Mutating a nanobody against a DUF7736 domain

The starting design was a 126-residue nanobody with no settled way of sitting on its target, a DUF7736 domain-containing protein from the Parcubacteria group. All structures and binding effects here were computed, not measured.

Target: MEKLFHIGDVLSVTTGYIVSSRQLDGISDIVKFMTGDNSLCRHQVPRASEECKPYLLEQYPQLRGVDASGVTSENWQKWIDEQVARFGEKLSVRPIPEERHKFRNPLDELQKLMGADKVIPISVY

Starting nanobody: QVQLQESGGGLVAAGGSLRLSCAASGNISGIDAVGWYRQAPGKERELVASILSDGNILYADSVKGRFTISRDNAKNTVYLAMASLKPEDTAVYYCAALRLPKNEVPRIRDPFTTYWGQGTQVTVSS

In silico complex, binder last:
Amino acid sequence: MEKLFHIGDVLSVTTGYIVSSRQLDGISDIVKFMTGDNSLCRHQVPRASEECKPYLLEQYPQLRGVDASGVTSENWQKWIDEQVARFGEKLSVRPIPEERHKFRNPLDELQKLMGADKVIPISVY
Amino acid sequence: QVQLQESGGGLVAAGGSLRLSCAASGNISGIDAVGWYRQAPGKERELVASILSDGNILYADSVKGRFTISRDNAKNTVYLAMASLKPEDTAVYYCAALRLPKNEVPRIRDPFTTYWGQGTQVTVSS
């Protein structure tokens, strides 16, 4: 099964920079599709994106050289238009193998991300 | 810079109800999640409920069916309605917000900054 995604969603995963016009929502959509994990919350997207990156580059080796480190909010639209001219506006994407995705509890993962080891002094009631 | 202010804590008898509020101010654009944490004496801080920007709501098993998280976008306030309170719910309750950085083109791996409120005490008497 294949699904079309905007080049900005694909390049966000392959470059590691958020260059999608929908930001994390666009990245969330592509990684939910590629992993088959519709339970992913936005805070789990970075981990799923790392799982998906090698498979997008396998599907589209021409993207390996694309670097987004110089992209800014001021030049983003011009940059994305250049990528559209080079690679097309939308790419057909296949899922990753199911065993390559780690299913994790979204509450547990959110708790870890927020640095639960940072203790605010406890007030005695 | 985001400021979070909790309110609504207090002393309540077992079986009772309270509603906590978390008012957000400052630069609140890009808040991706708001969660309620609690910390009982001698225990680690635990996430009990969270409401995500996409509308997803998460509850810890220990509060599911008794607590309800909700949001009023007009007031930039998140609520935690707590019902059927038990003595083990006694804790300081903290509001936390997870925000997408406003930097130019952020990296996927580290897109979030966390802000904490000062906490509000909830005490449930038996």

Residues are numbered sequentially along each chain, not by an antibody scheme.

The first step, L52G in CDR2, likely left the binder neither tighter nor looser than the start. Neither version could be placed reliably on the target, so removing the side chain revealed little, and leucine stayed.

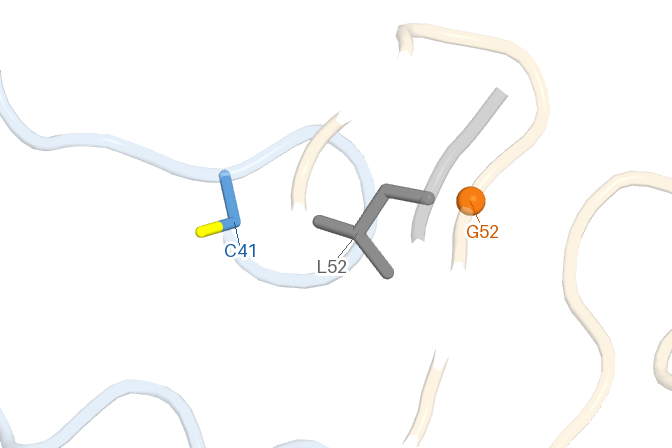
L52G near target C41, with the old side chain in gray, the new one in orange and the target's residues in blue. Here and below, any dashes link polar atoms that lie close in one sampled model; the description keeps to bonds found in a majority of the models.

Swapped into the starting design, P106L in CDR3 greatly boosted predicted binding. The nanobody now had a defined pose, with L106 making a backbone-to-backbone hydrogen bond to I18 in a target loop. Proline has no amide hydrogen and restricts the chain, so replacing it may have let CDR3 pair with that loop. This became the best design so far.

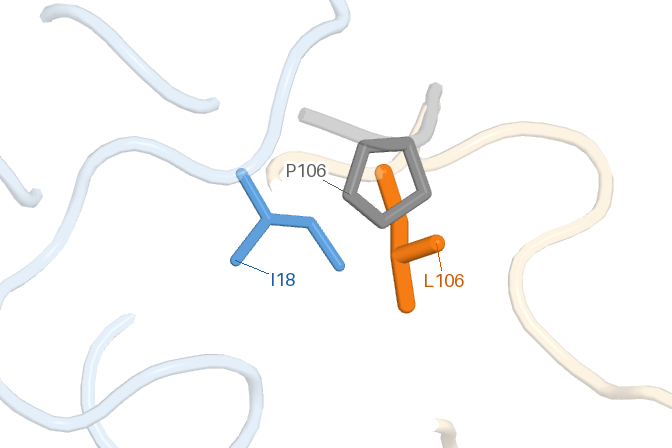
P106L beside target I18.

The N103Q variant, also in CDR3, showed sharply reduced binding in the model. Asparagine had only grazed target S73, yet one extra methylene left the nanobody without a reliable pose. So faint a contact did not explain the loss, and the mutation was dropped.

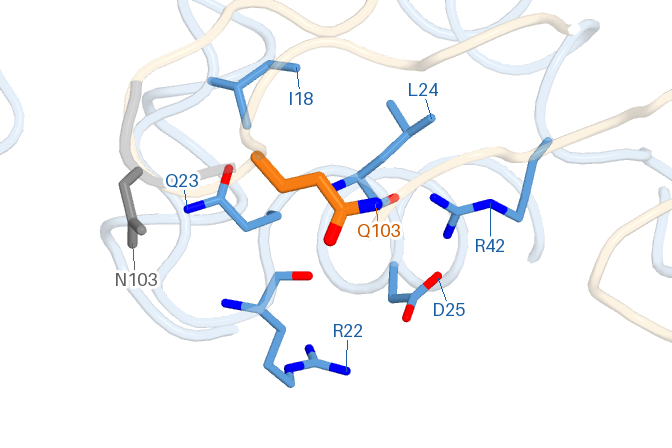
N103Q laid onto the earlier design's pose, with target I18, R22 through D25, and R42.

In terms of predicted binding, D32E in CDR1 made the binder superior to the best design so far. Aspartate had rested against target R42 and formed a salt bridge with it, and glutamate kept just the bridge. Its longer reach may have let the charges meet more comfortably. E32 was carried forward.

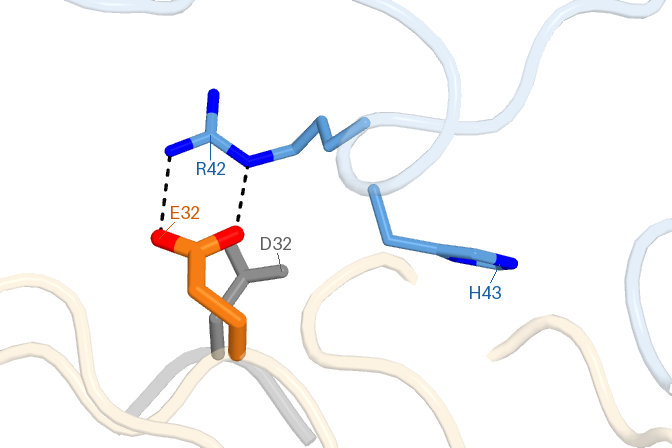
D32E with target R42 and H43.

Upon I108Y in CDR3, the complex was expected to form far less readily. Isoleucine had nestled among target S12, G16, I18, I27, P46 and S49, with a backbone hydrogen bond to G16. Tyrosine only lay against G16, and the pose shifted. The ring was probably too large for the pocket, and isoleucine stayed.

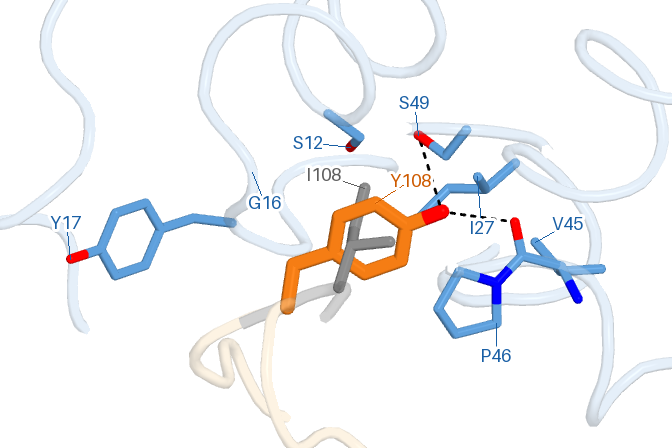
I108Y among target S12, G16, Y17, I27, V45, P46 and S49.

Next door, R109K likely made the binder no tighter or looser than the best design so far. Arginine's salt bridge with target E50 gave way to lysine's light contact with E50 and P46. Meanwhile, framework Y37 and W116 gained hydrogen bonds to the target backbone at G115 and M114, respectively, perhaps offsetting the loss. Arginine was retained.

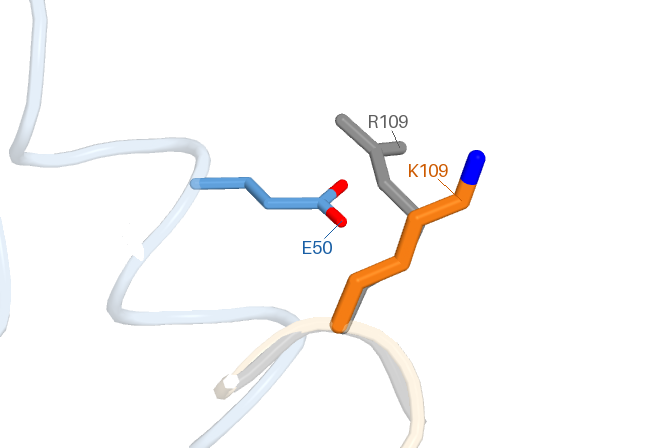
R109K near target E50.

Introduced into CDR3, L100R impaired modelled binding. Leucine had leaned on target L24, which arginine hardly reached. The pose shifted, and although new contacts appeared, including a hydrogen bond from binder S53 to target R42, others vanished, among them the E32 salt bridge. A charged side chain seemed a poor partner for L24, and it was not kept.

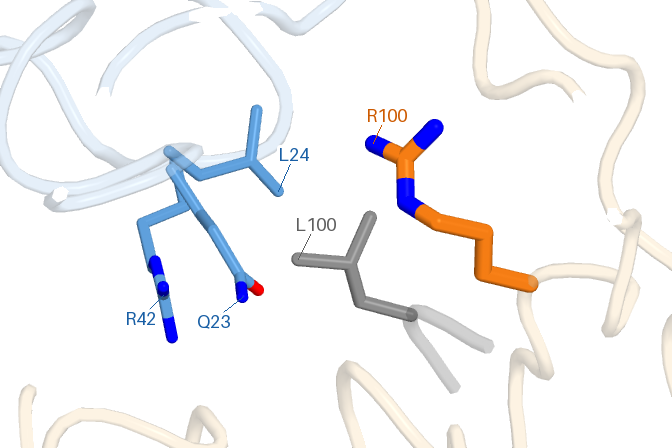
L100R with target Q23, L24 and R42.

The P111W variant in CDR3 showed much weaker predicted binding. Proline had sat against target P46, while tryptophan spread over I18, L24 and I27 as well. But binder I108 lost its contacts with target S12, I18 and S49, suggesting that the big ring crowded it out of its pocket. Proline stayed.

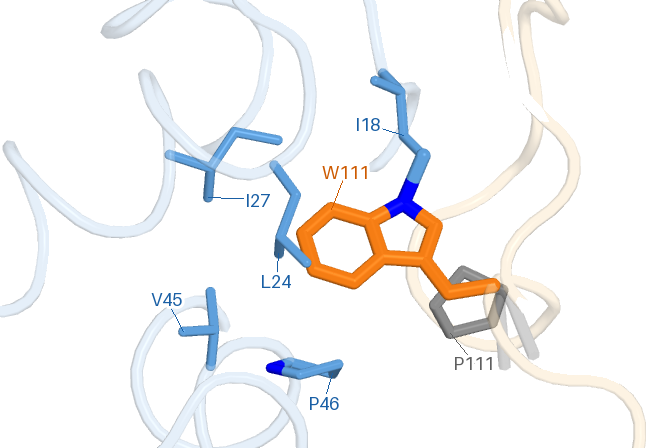
P111W among target I18, L24, I27, V45 and P46.

For binding the target, S50N in CDR2 presumably put the binder ahead of the best design so far. Serine had only brushed L110 on a target helix, whereas asparagine settled against it. Filling that small gap apparently outweighed a lost backbone hydrogen bond between framework R45 and target Q111. N50 joined L106 and E32.

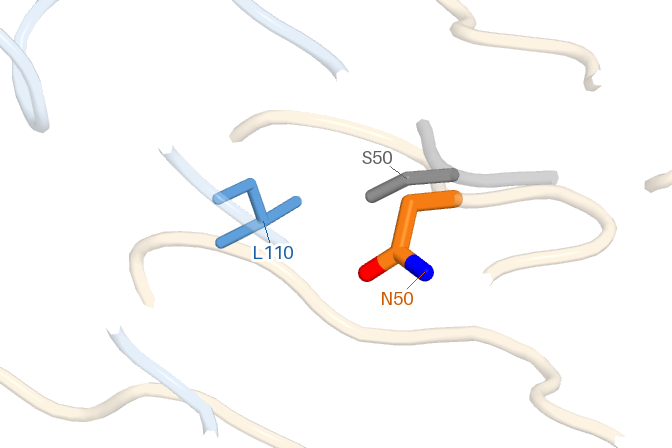
S50N beside target L110.

With N103L, the complex was predicted to form much less readily. Leucine skimmed target S73 just as asparagine had, so the contacts again offered no explanation. Since both a longer amide and a similarly sized hydrophobe had fared badly, asparagine may have been supporting the shape of CDR3. It remained.

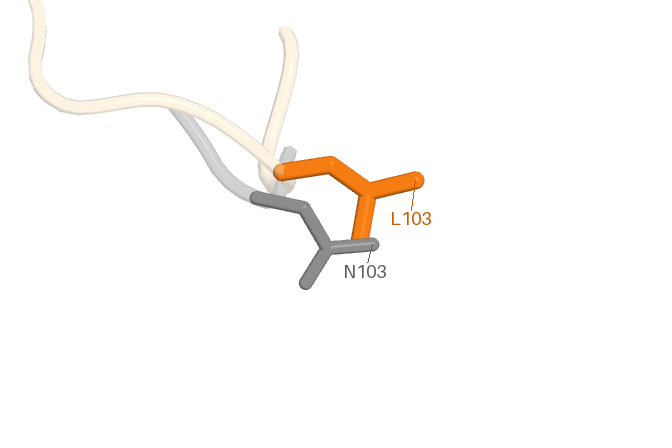
N103L, with no target residue close enough to be drawn.

P111Y likely made the binder far looser than the best design so far. Tyrosine traded proline's contact with target P46 for I18 and L24. Although binder E32 drew closer to target R42, binder R107 lost its hydrogen bond to target Y17, and I108 lost touch with target S12 and S49. Like tryptophan, this ring seemed to unseat its neighbors, and it was discarded.

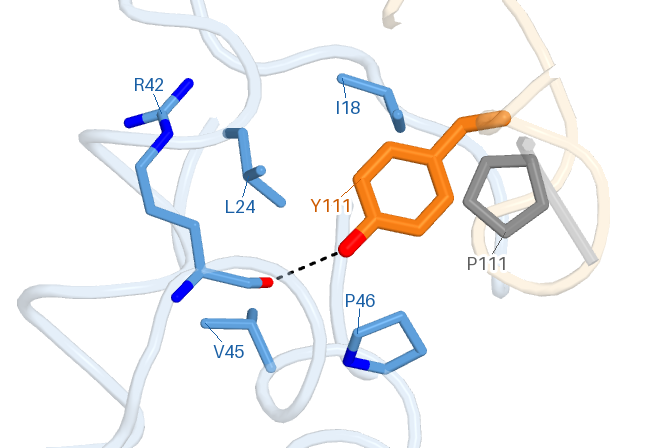
P111Y with target I18, L24, R42, V45 and P46.

Placed in CDR2, S53I did not appreciably alter computed binding. Both side chains made only glancing contact with target R42, leaving little for a hydrophobe to bury. Binder F112 picked up a contact with target L113 to no evident benefit, and serine stayed.

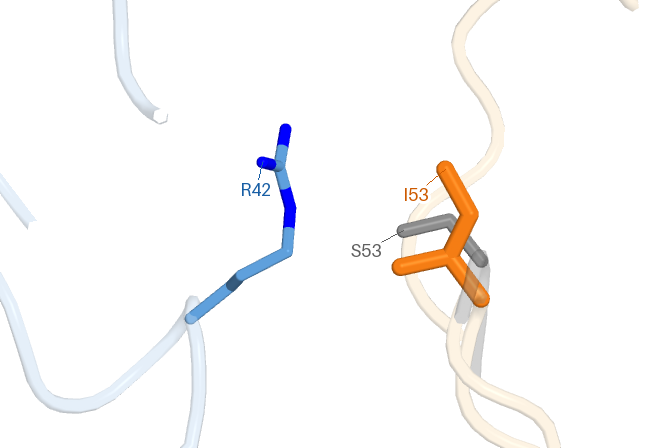
S53I near target R42.

The Y59R variant, also in CDR2, showed essentially unchanged binding in the model. Ring and charged side chain alike only skirted target L107, though neighboring binder L58 gained a contact with target L110. The position appeared too peripheral for its chemistry to matter much, and tyrosine was kept.

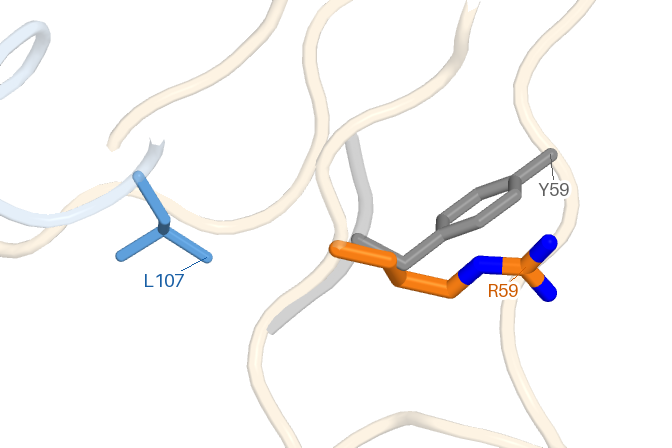
Y59R near target L107.

In expected binding, L106F left the binder inferior to the best design so far. The backbone hydrogen bond with target I18 survived, and binder E104 added one to target Q23. These contacts did not account for the decline, though the ring may have suited the loop less well than leucine, which stayed.

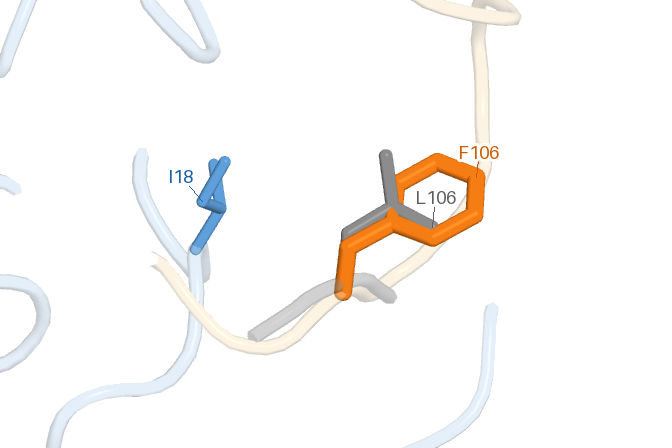
L106F beside target I18.

Upon I108Y, now in the design carrying N50, the modelled complex formed far less readily. This time tyrosine kept the hydrogen bond to target G16 and contacts with I27, P46 and S49. It still missed S12 and I18, and binder F112 came away from target L24. Poor fit again seemed the cause, and isoleucine remained.

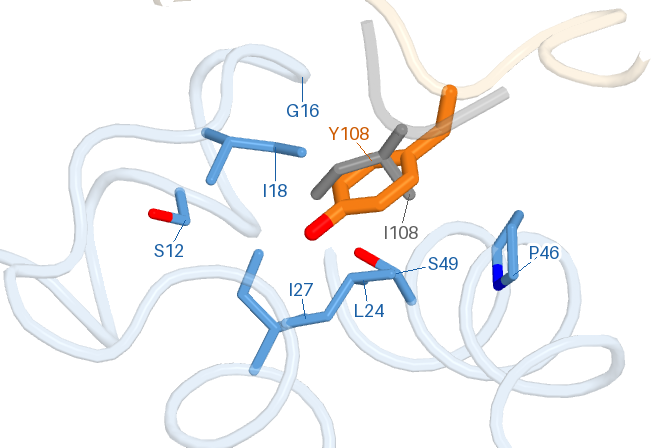
I108Y among target S12, G16, I18, L24, I27, P46 and S49.

Swapped into the best design so far, N50R severely impaired predicted binding. Asparagine had rested on target L110, but with arginine no dependable pose emerged. A site that welcomed a little more bulk than serine probably could not accommodate a long, charged side chain. The mutation was dropped.

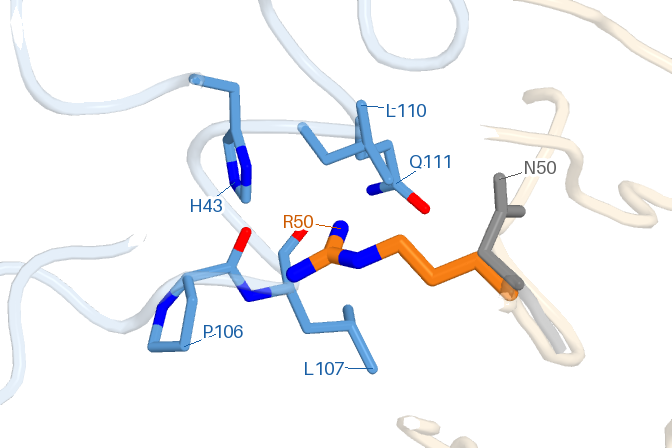
N50R laid onto the earlier design's pose, with target H43, P106, L107, L110 and Q111.

The best design overall carried P106L, D32E and S50N. It had a confidently modelled interface and was predicted to bind far better than the start.

Final nanobody: QVQLQESGGGLVAAGGSLRLSCAASGNISGIEAVGWYRQAPGKERELVANILSDGNILYADSVKGRFTISRDNAKNTVYLAMASLKPEDTAVYYCAALRLPKNEVLRIRDPFTTYWGQGTQVTVSS

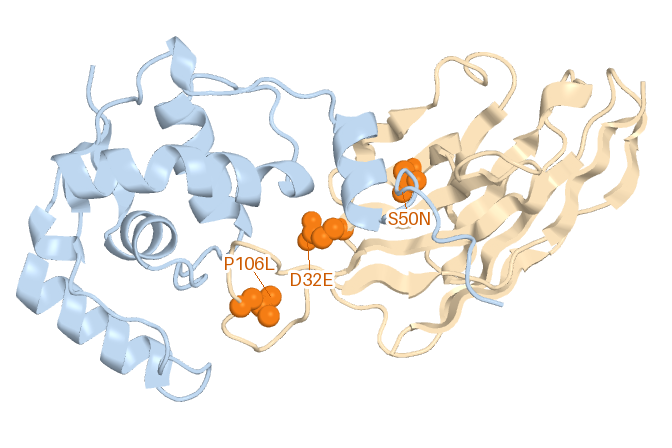
The whole final complex, with the target in pale blue, the binder in pale orange and the side chains that differ from the start as orange spheres.

For this target, the predictions favor a CDR3 that pairs backbones with the target's G16 to I18 loop through binder positions 106 and 108. That works best with leucine at 106 and isoleucine filling the pocket at 108, supported by proline at 111, asparagine at 103 and a hydrophobic leucine at 100 against target L24. Elsewhere they favor glutamate at 32 facing target R42, and a modest side chain such as asparagine at 50 against target L110. Binder Y37, L47, L58, L98 and W116 also cover the target's hydrophobic stretch from P106 to A116, though they were never mutated. Positions 53, 59 and 109 tolerated the one substitution each received. The predictions argue against proline at 106, aromatic rings at 106, 108 or 111, arginine at 50 or 100, and glutamine or leucine at 103.